Student: The target is a DUF1801 domain-containing protein from Chitinophagaceae: MAKLTQEDLLNIFNELKKIISPYRKGNMHPRIDIQGKYDLWAEKEVEVEGRKMDAVYFCGLIIQSSYVGFYFMPVYARPEMKAELAPELVKCLKGKSCFHMKTADKEMMKHVKDAMKKGYDMYKKMGWY

The starting nanobody, numbered sequentially along its chain, is: QVQLQESGGGLVQAGGSLRLSCKASGITVSDYNMTWYRQAPGKERELVALILTPGFTSTVDSVKGRFTISRDNVQNTVYLEMNNLKPEDTAVYYCNAQDDDDGISYWGQGTQVTVSS

Co-folded model of the target and the binder:
Amino acid sequence: MAKLTQEDLLNIFNELKKIISPYRKGNMHPRIDIQGKYDLWAEKEVEVEGRKMDAVYFCGLIIQSSYVGFYFMPVYARPEMKAELAPELVKCLKGKSCFHMKTADKEMMKHVKDAMKKGYDMYKKMGWY
Amino acid sequence: QVQLQESGGGLVQAGGSLRLSCKASGITVSDYNMTWYRQAPGKERELVALILTPGFTSTVDSVKGRFTISRDNVQNTVYLEMNNLKPEDTAVYYCNAQDDDDGISYWGQGTQVTVSS
């Protein structure tokens, strides 16, 4: 795979943000919304594993040296969700919640769109939204 | 232990310039996402500019073309160069270092910038 330029990384970031930003609704708000870094937080007091929290982190995007980091907390909160996601997307997952995104191709963006819907539905069922 | 120390604030007339510095110890600035925030009286703290680990920089629209963020890895320091200052830029400016993996933030004490009309 050829080395990604800053322009490539910006394009990947922008395409991911197009998929993520429509979830800015209700209690779901960004705390950071700037070129190169974006996030969404469920700004609702909830109880997670017996602890009260003022907000729950949902997802985030950040440009890194060789990839765009797509942090997706539903996979962290419910690891079995990985079996519901496209294998191509799961291959990008490093650690518990960060997908290292190196392409903005149509099929990968379709997989991200599917993951976002599933994660949002999970947050809603858990009462975190 | 991590410390961020801002300096370079002060009183300046509208149209003037200032350069803020954020000197870090206990971390290497190029390993962290470094951000300048500001907080005006009675307002929430707001993001102004950031420089990410690969060196990518970005500024909010209200300061675009006037403010420039940079870093000097040798001096372990991040700068905010502010030009064509306006009264609306009056605020306490804070430096923030954030680890991408765990989201832990370190904050400086802040430096006051006052722009007189």

Tutor: Every verdict on binding comes from a predicted interface, so structures and outcomes alike are computed rather than measured.

Student: What does the first trial, F56V in the binder's CDR2, do?

Tutor: It is predicted to be damaging. F56 rests against target L10, Q35 and G36, while the valine variant has no reliable placement. The smaller side chain may cover too little of that patch.

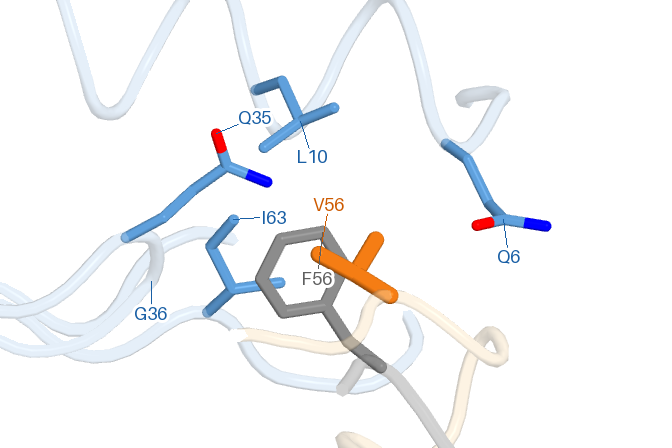
F56V beside target L10, Q35 and G36, with the old side chain gray, the new one orange and target residues blue. The close-ups each come from a single predicted structure, whose polar contacts are dashed; only those that persist from model to model count as bonds in the text.

Student: What about P54S in CDR2 with Q98E in CDR3?

Tutor: The pair is predicted to be advantageous and becomes the best design so far. S54 keeps proline's contacts with target Q64 and S65 and adds a hydrogen bond to the I63 backbone. At 98, a hydrogen bond to the target's positive K37 becomes a salt bridge. Either mutation could be responsible.

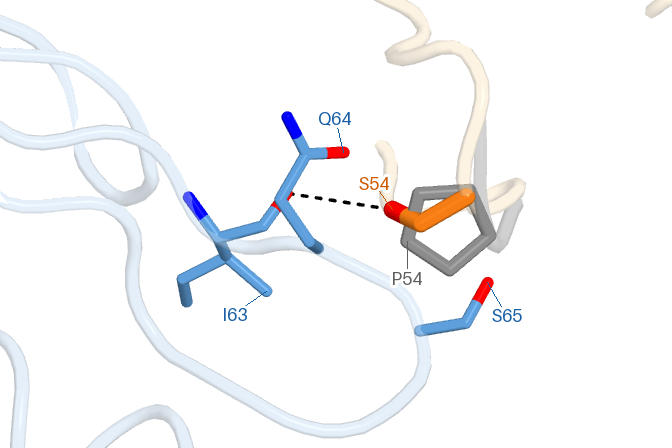
P54S beside target I63, Q64 and S65.

Student: And F56V with S58Y?

Tutor: The prediction is severely damaging. S58 lies against target I34 and Q35, hydrogen-bonding to the latter's backbone. Tyrosine may be too bulky there, but the ring at 56 goes too, and no dependable pose separates the effects.

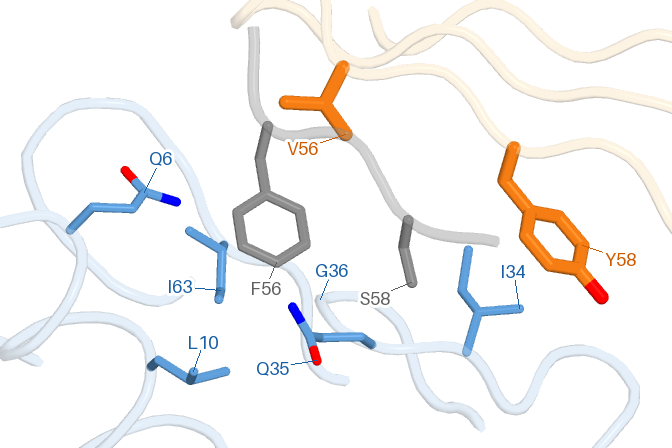
F56V and S58Y near target L10, I34 and Q35.

Student: How does N33Q in CDR1 fare with F56Y?

Tutor: It too is predicted to be very damaging. N33 only grazes target K37 and I62, whereas F56 nestles against Q6, Q35, G36 and I63. The longer amide or the added hydroxyl might fit poorly, but the variant's placement is too uncertain to tell.

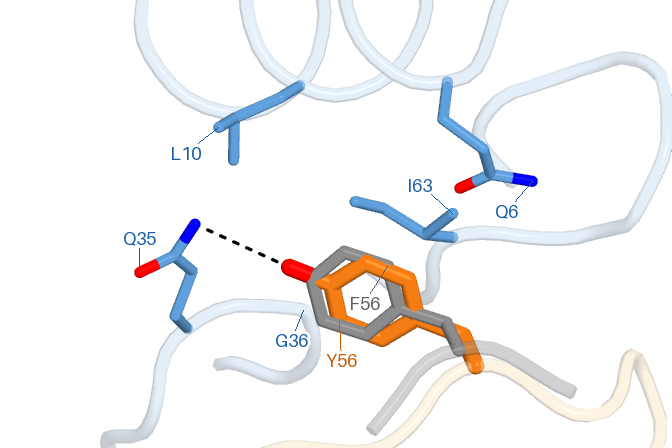
F56Y near target Q6, Q35, G36 and I63.

Student: What follows from L52Q, S54R, D100N and D101E together?

Tutor: They are predicted to be damaging, with no trustworthy pose. Originally, L52 contacts target I62 and I63, S54 bonds to I63, D100 bonds to Q64, and D101 brushes Y71. Polar glutamine plausibly suits the isoleucines less than leucine does, though any of the four could be responsible.

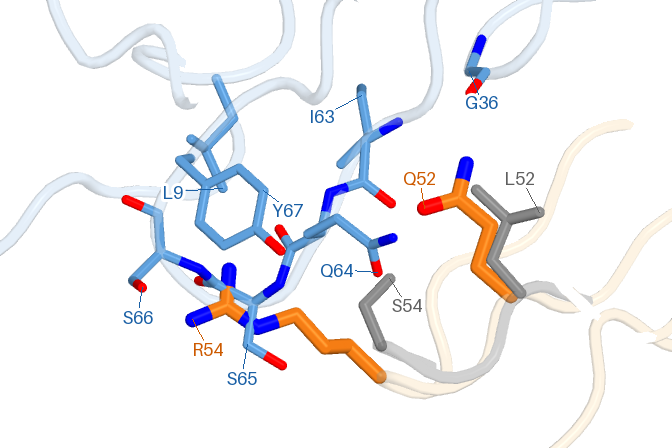
S54R and L52Q, laid onto the earlier pose, near target I63, Q64 and S65.

Student: And D100H alone?

Tutor: In this design it is predicted to be damaging. It removes the aspartate that hydrogen-bonds to target Q64, and the modelled complex is too uncertain to show what histidine does instead.

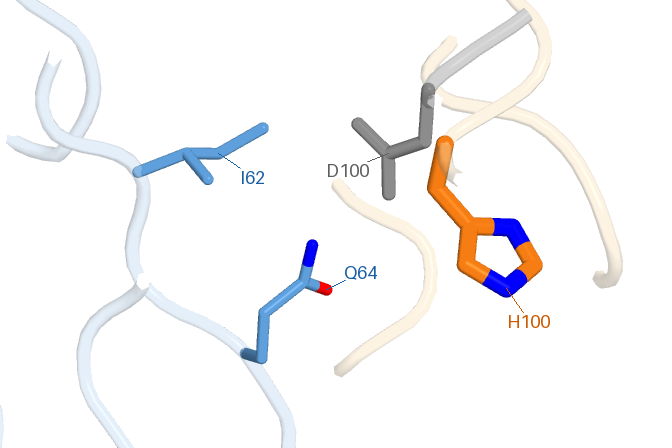
D100H near target I62 and Q64.

Student: What about S54A with D102R?

Tutor: These are predicted to be advantageous, and both carry forward. A54 still touches target Q64 and S65, so serine's bond to I63 appears dispensable. Neither residue at 102 holds a steady contact, although binder D101 gains a hydrogen bond to target Y71. The contacts don't settle which mutation helps.

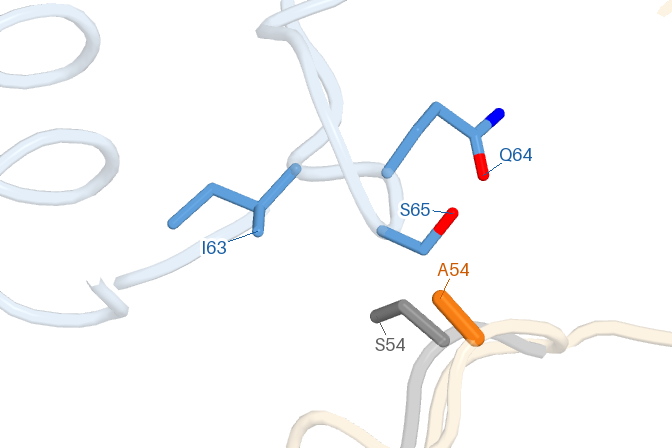
S54A beside target I63, Q64 and S65.

Student: What happens with D101P in CDR3?

Tutor: Proline is predicted to be advantageous, giving the best design so far. It trades the bond to target Y71 for packing against Y57, which binder R102 now also reaches, while D100 loses a salt bridge to K37. Proline may suit the aromatic surface and steady the loop.

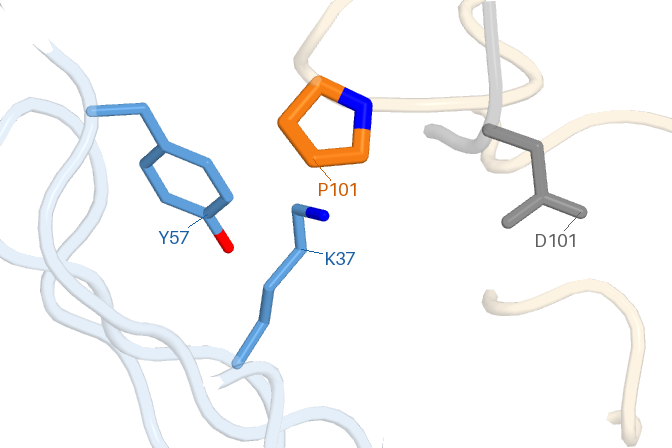
D101P near target K37 and Y57, with the old binder laid onto the new pose.

Student: And N33H with D100H?

Tutor: The combination is predicted to be damaging. H33 hydrogen-bonds to target K37, which asparagine only skimmed. Unlike the now unengaged D100, H100 bonds to Y57 and touches I62 and Y71. Binder E98 regains its K37 salt bridge, but R102 leaves Y57. With so much gained, the contacts don't explain the decline.

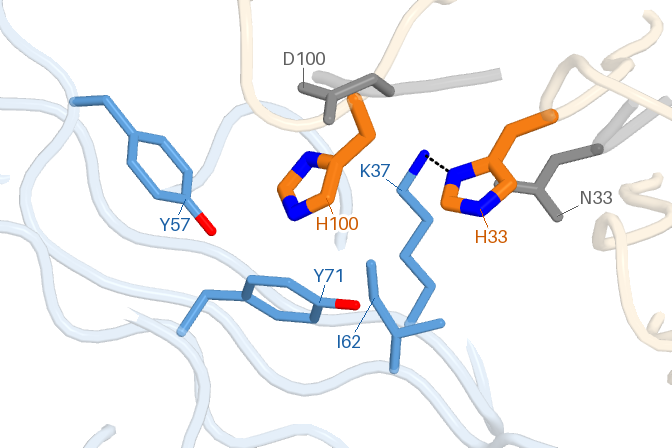
D100H and N33H among target K37, Y57, I62 and Y71.

Student: Suppose N33H comes with F56V?

Tutor: That is predicted to be heavily damaging, and no convincing pose emerges. N33 contributes little contact, but F56 spans target Q6, L10, Q35, G36 and I63, so losing the ring is a plausible cause in this setting.

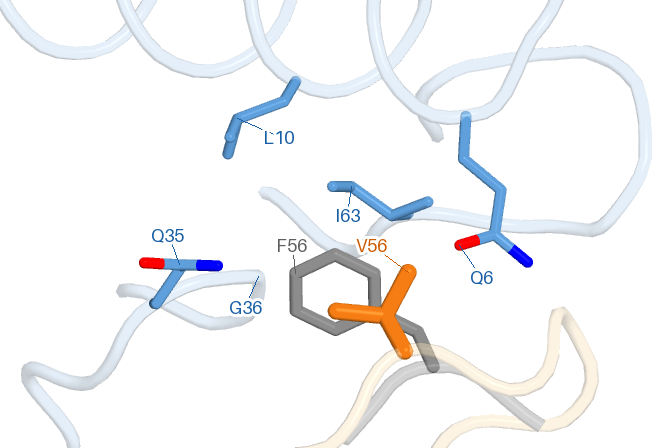
F56V near target Q6, L10 and I63.

Student: What about D99K with D100H?

Tutor: This pair is predicted to be advantageous and is kept. Neither position steadily touches the target before or after, but binder E98 recovers its salt bridge with K37. Removing two neighboring negative charges may help indirectly. D100H was unfavorable earlier, so its surroundings seem to matter.

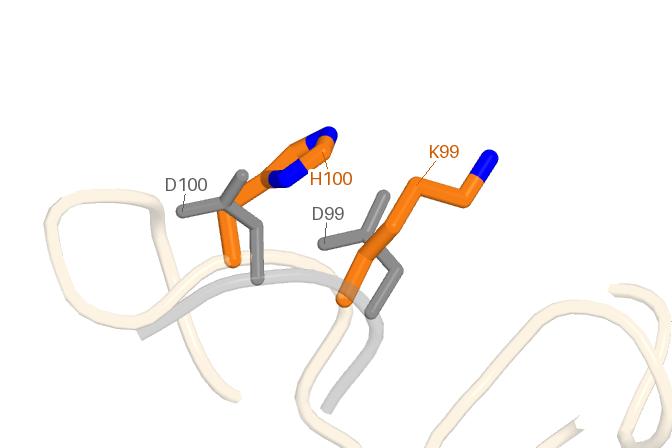
D100H and D99K, with no target residue close enough to be drawn.

Student: How does S58G do?

Tutor: It is predicted to be strongly damaging. Glycine loses serine's hydrogen bond to the target Q35 backbone and hardly reaches I34 or Q35. Binder L47, A54 and F56 also lose contacts, despite new bonds to target Q6 and Y71. Serine probably anchors this edge in the current design.

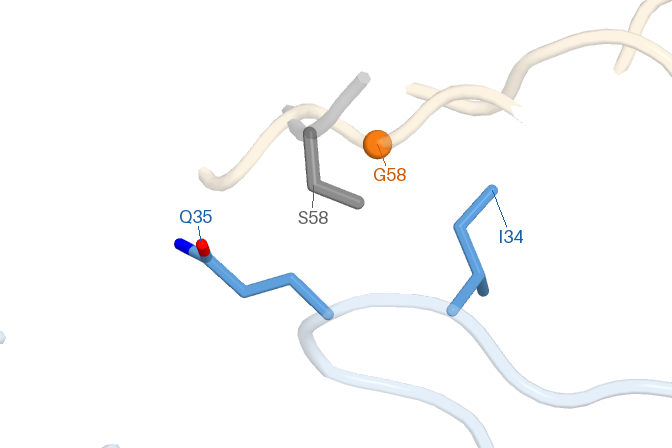
S58G beside target I34 and Q35.

Student: And N33H with F56V, now that K99 and H100 are present?

Tutor: The prediction is damaging, though this time there is a defined pose. H33 settles against target I62 and hydrogen-bonds to Q64, while V56 touches Q6 and L10. Binder T53, A54 and K99 gain hydrogen bonds, but L47 and L50 both leave target I34. That lost hydrophobic packing may outweigh the gains.

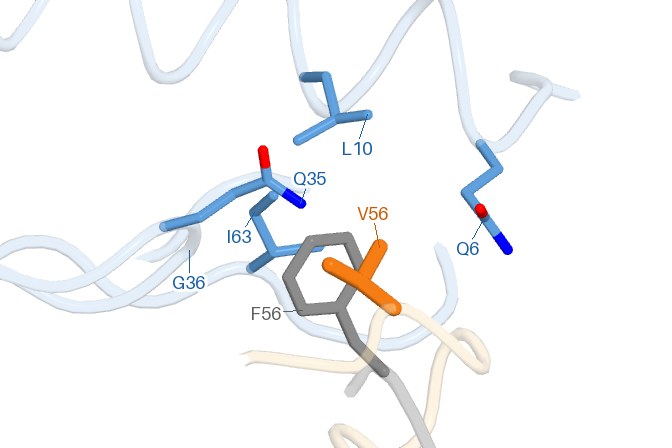
F56V near target Q6, L10 and Q35.

Student: What do L50V and P101F do?

Tutor: They are predicted to be very damaging. L50 in CDR2 contacts target I34 and K37, whereas the shorter valine scarcely reaches I34. F101 spreads beyond proline's Y57 contact onto K37, G60, I62 and Y71. Lost reach at 50 or a disturbed CDR3 could be the cost.

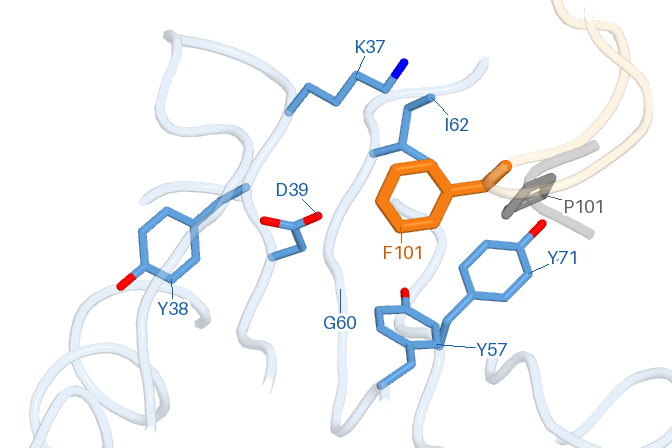
P101F near target K37, Y57, I62 and Y71, with the old binder laid onto the new pose.

Student: And N33L by itself?

Tutor: Leucine is predicted to be severely damaging. It presses on target K37, which asparagine only brushed, and binder E98 loses its salt bridge there. Binder L47 and V60 also leave target I34. A hydrophobic side chain may interfere with the lysine's charge pairing.

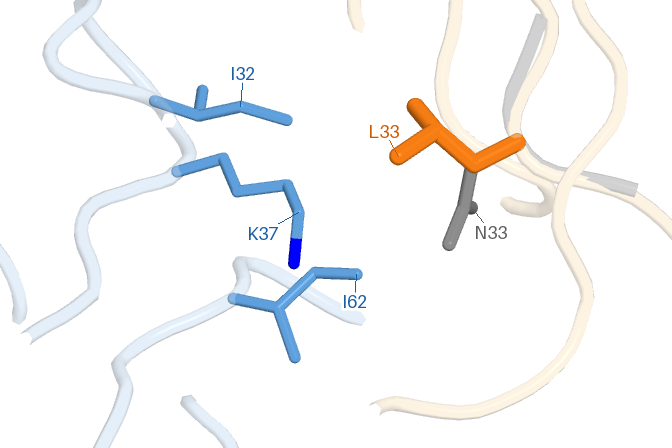
N33L near target I32, K37 and I62.

Student: What about N33H, F56V, T57I and S58G together?

Tutor: The set is predicted to be advantageous and becomes the best design so far. H33 bonds to target Q64, and V56 contacts Q6, L10, Q35 and I63. G58 gives up serine's bond to Q35, but I57 makes one through its backbone, where threonine had no steady contact. Binder T53, A54 and K99 bond to target S65, Q6 and Q64 respectively, although L47 and V60 leave I34.

N33H with F56V was unfavorable, as was S58G, so the mutations seem to depend on one another, perhaps letting CDR2 settle differently. T57I is never tested alone.

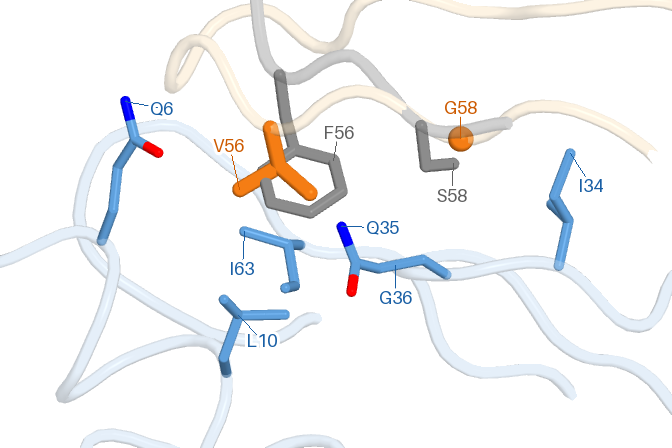
F56V and S58G near target Q6, L10, Q35 and I63.

Student: And L50I with L52I?

Tutor: These are predicted to be highly damaging, leaving no credible pose. L50 contacts target I34 and K37, and L52 contacts G36, I62 and I63. Isoleucine is similarly hydrophobic but branches nearer the backbone, so shape probably matters at one or both positions.

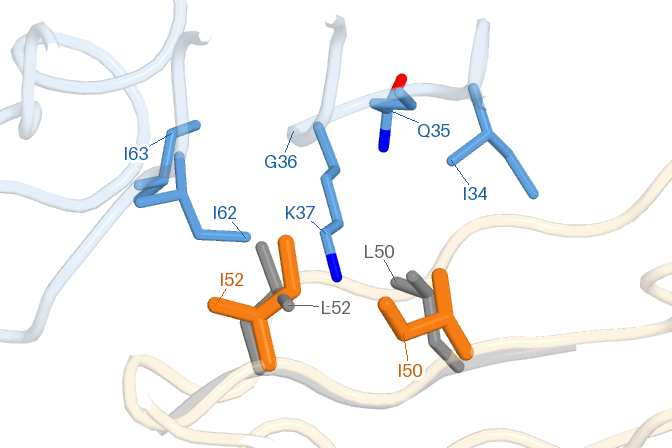
L52I and L50I near target I34, K37, I62 and I63.

Student: Which design is best overall?

Tutor: The one that adds N33H, F56V, T57I and S58G to the earlier gains. Its modelled interface is confident, and it is predicted to be far better than the start: QVQLQESGGGLVQAGGSLRLSCKASGITVSDYHMTWYRQAPGKERELVALILTAGVIGTVDSVKGRFTISRDNVQNTVYLEMNNLKPEDTAVYYCNAEKHPRGISYWGQGTQVTVSS

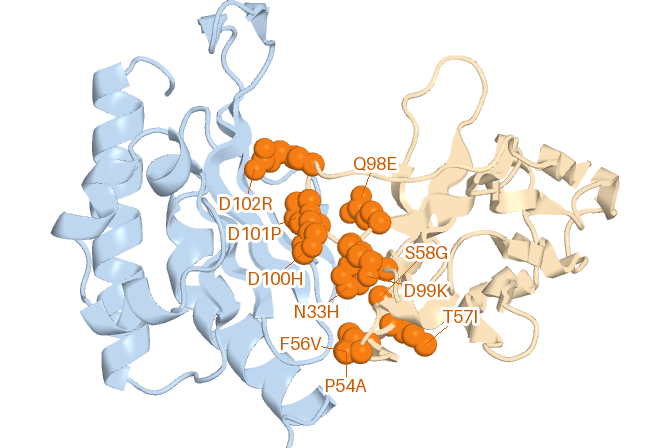
The final complex, with the target pale blue, the binder pale orange and the side chains that differ from the start as orange spheres.

Student: So what does this target want from a binder?

Tutor: The predictions favor leucines at binder 50 and 52 against target I34, I62 and I63, and glutamate at 98 opposite K37. They favor a small residue at 54 and a less acidic CDR3, with H100, P101 and R102 meeting the target's aromatic Y71, Y57 and W41. Target Q35 takes a hydrogen bond from either S58 or the I57 backbone. The patch around target Q6 and L10 suits F56, or V56 when H33, I57 and G58 accompany it.

They argue against leucine at 33, against replacing the leucines at 50 and 52 in the combinations tried, and against shrinking 56 or 58 in isolation. Extra contacts alone do not ensure better predicted binding.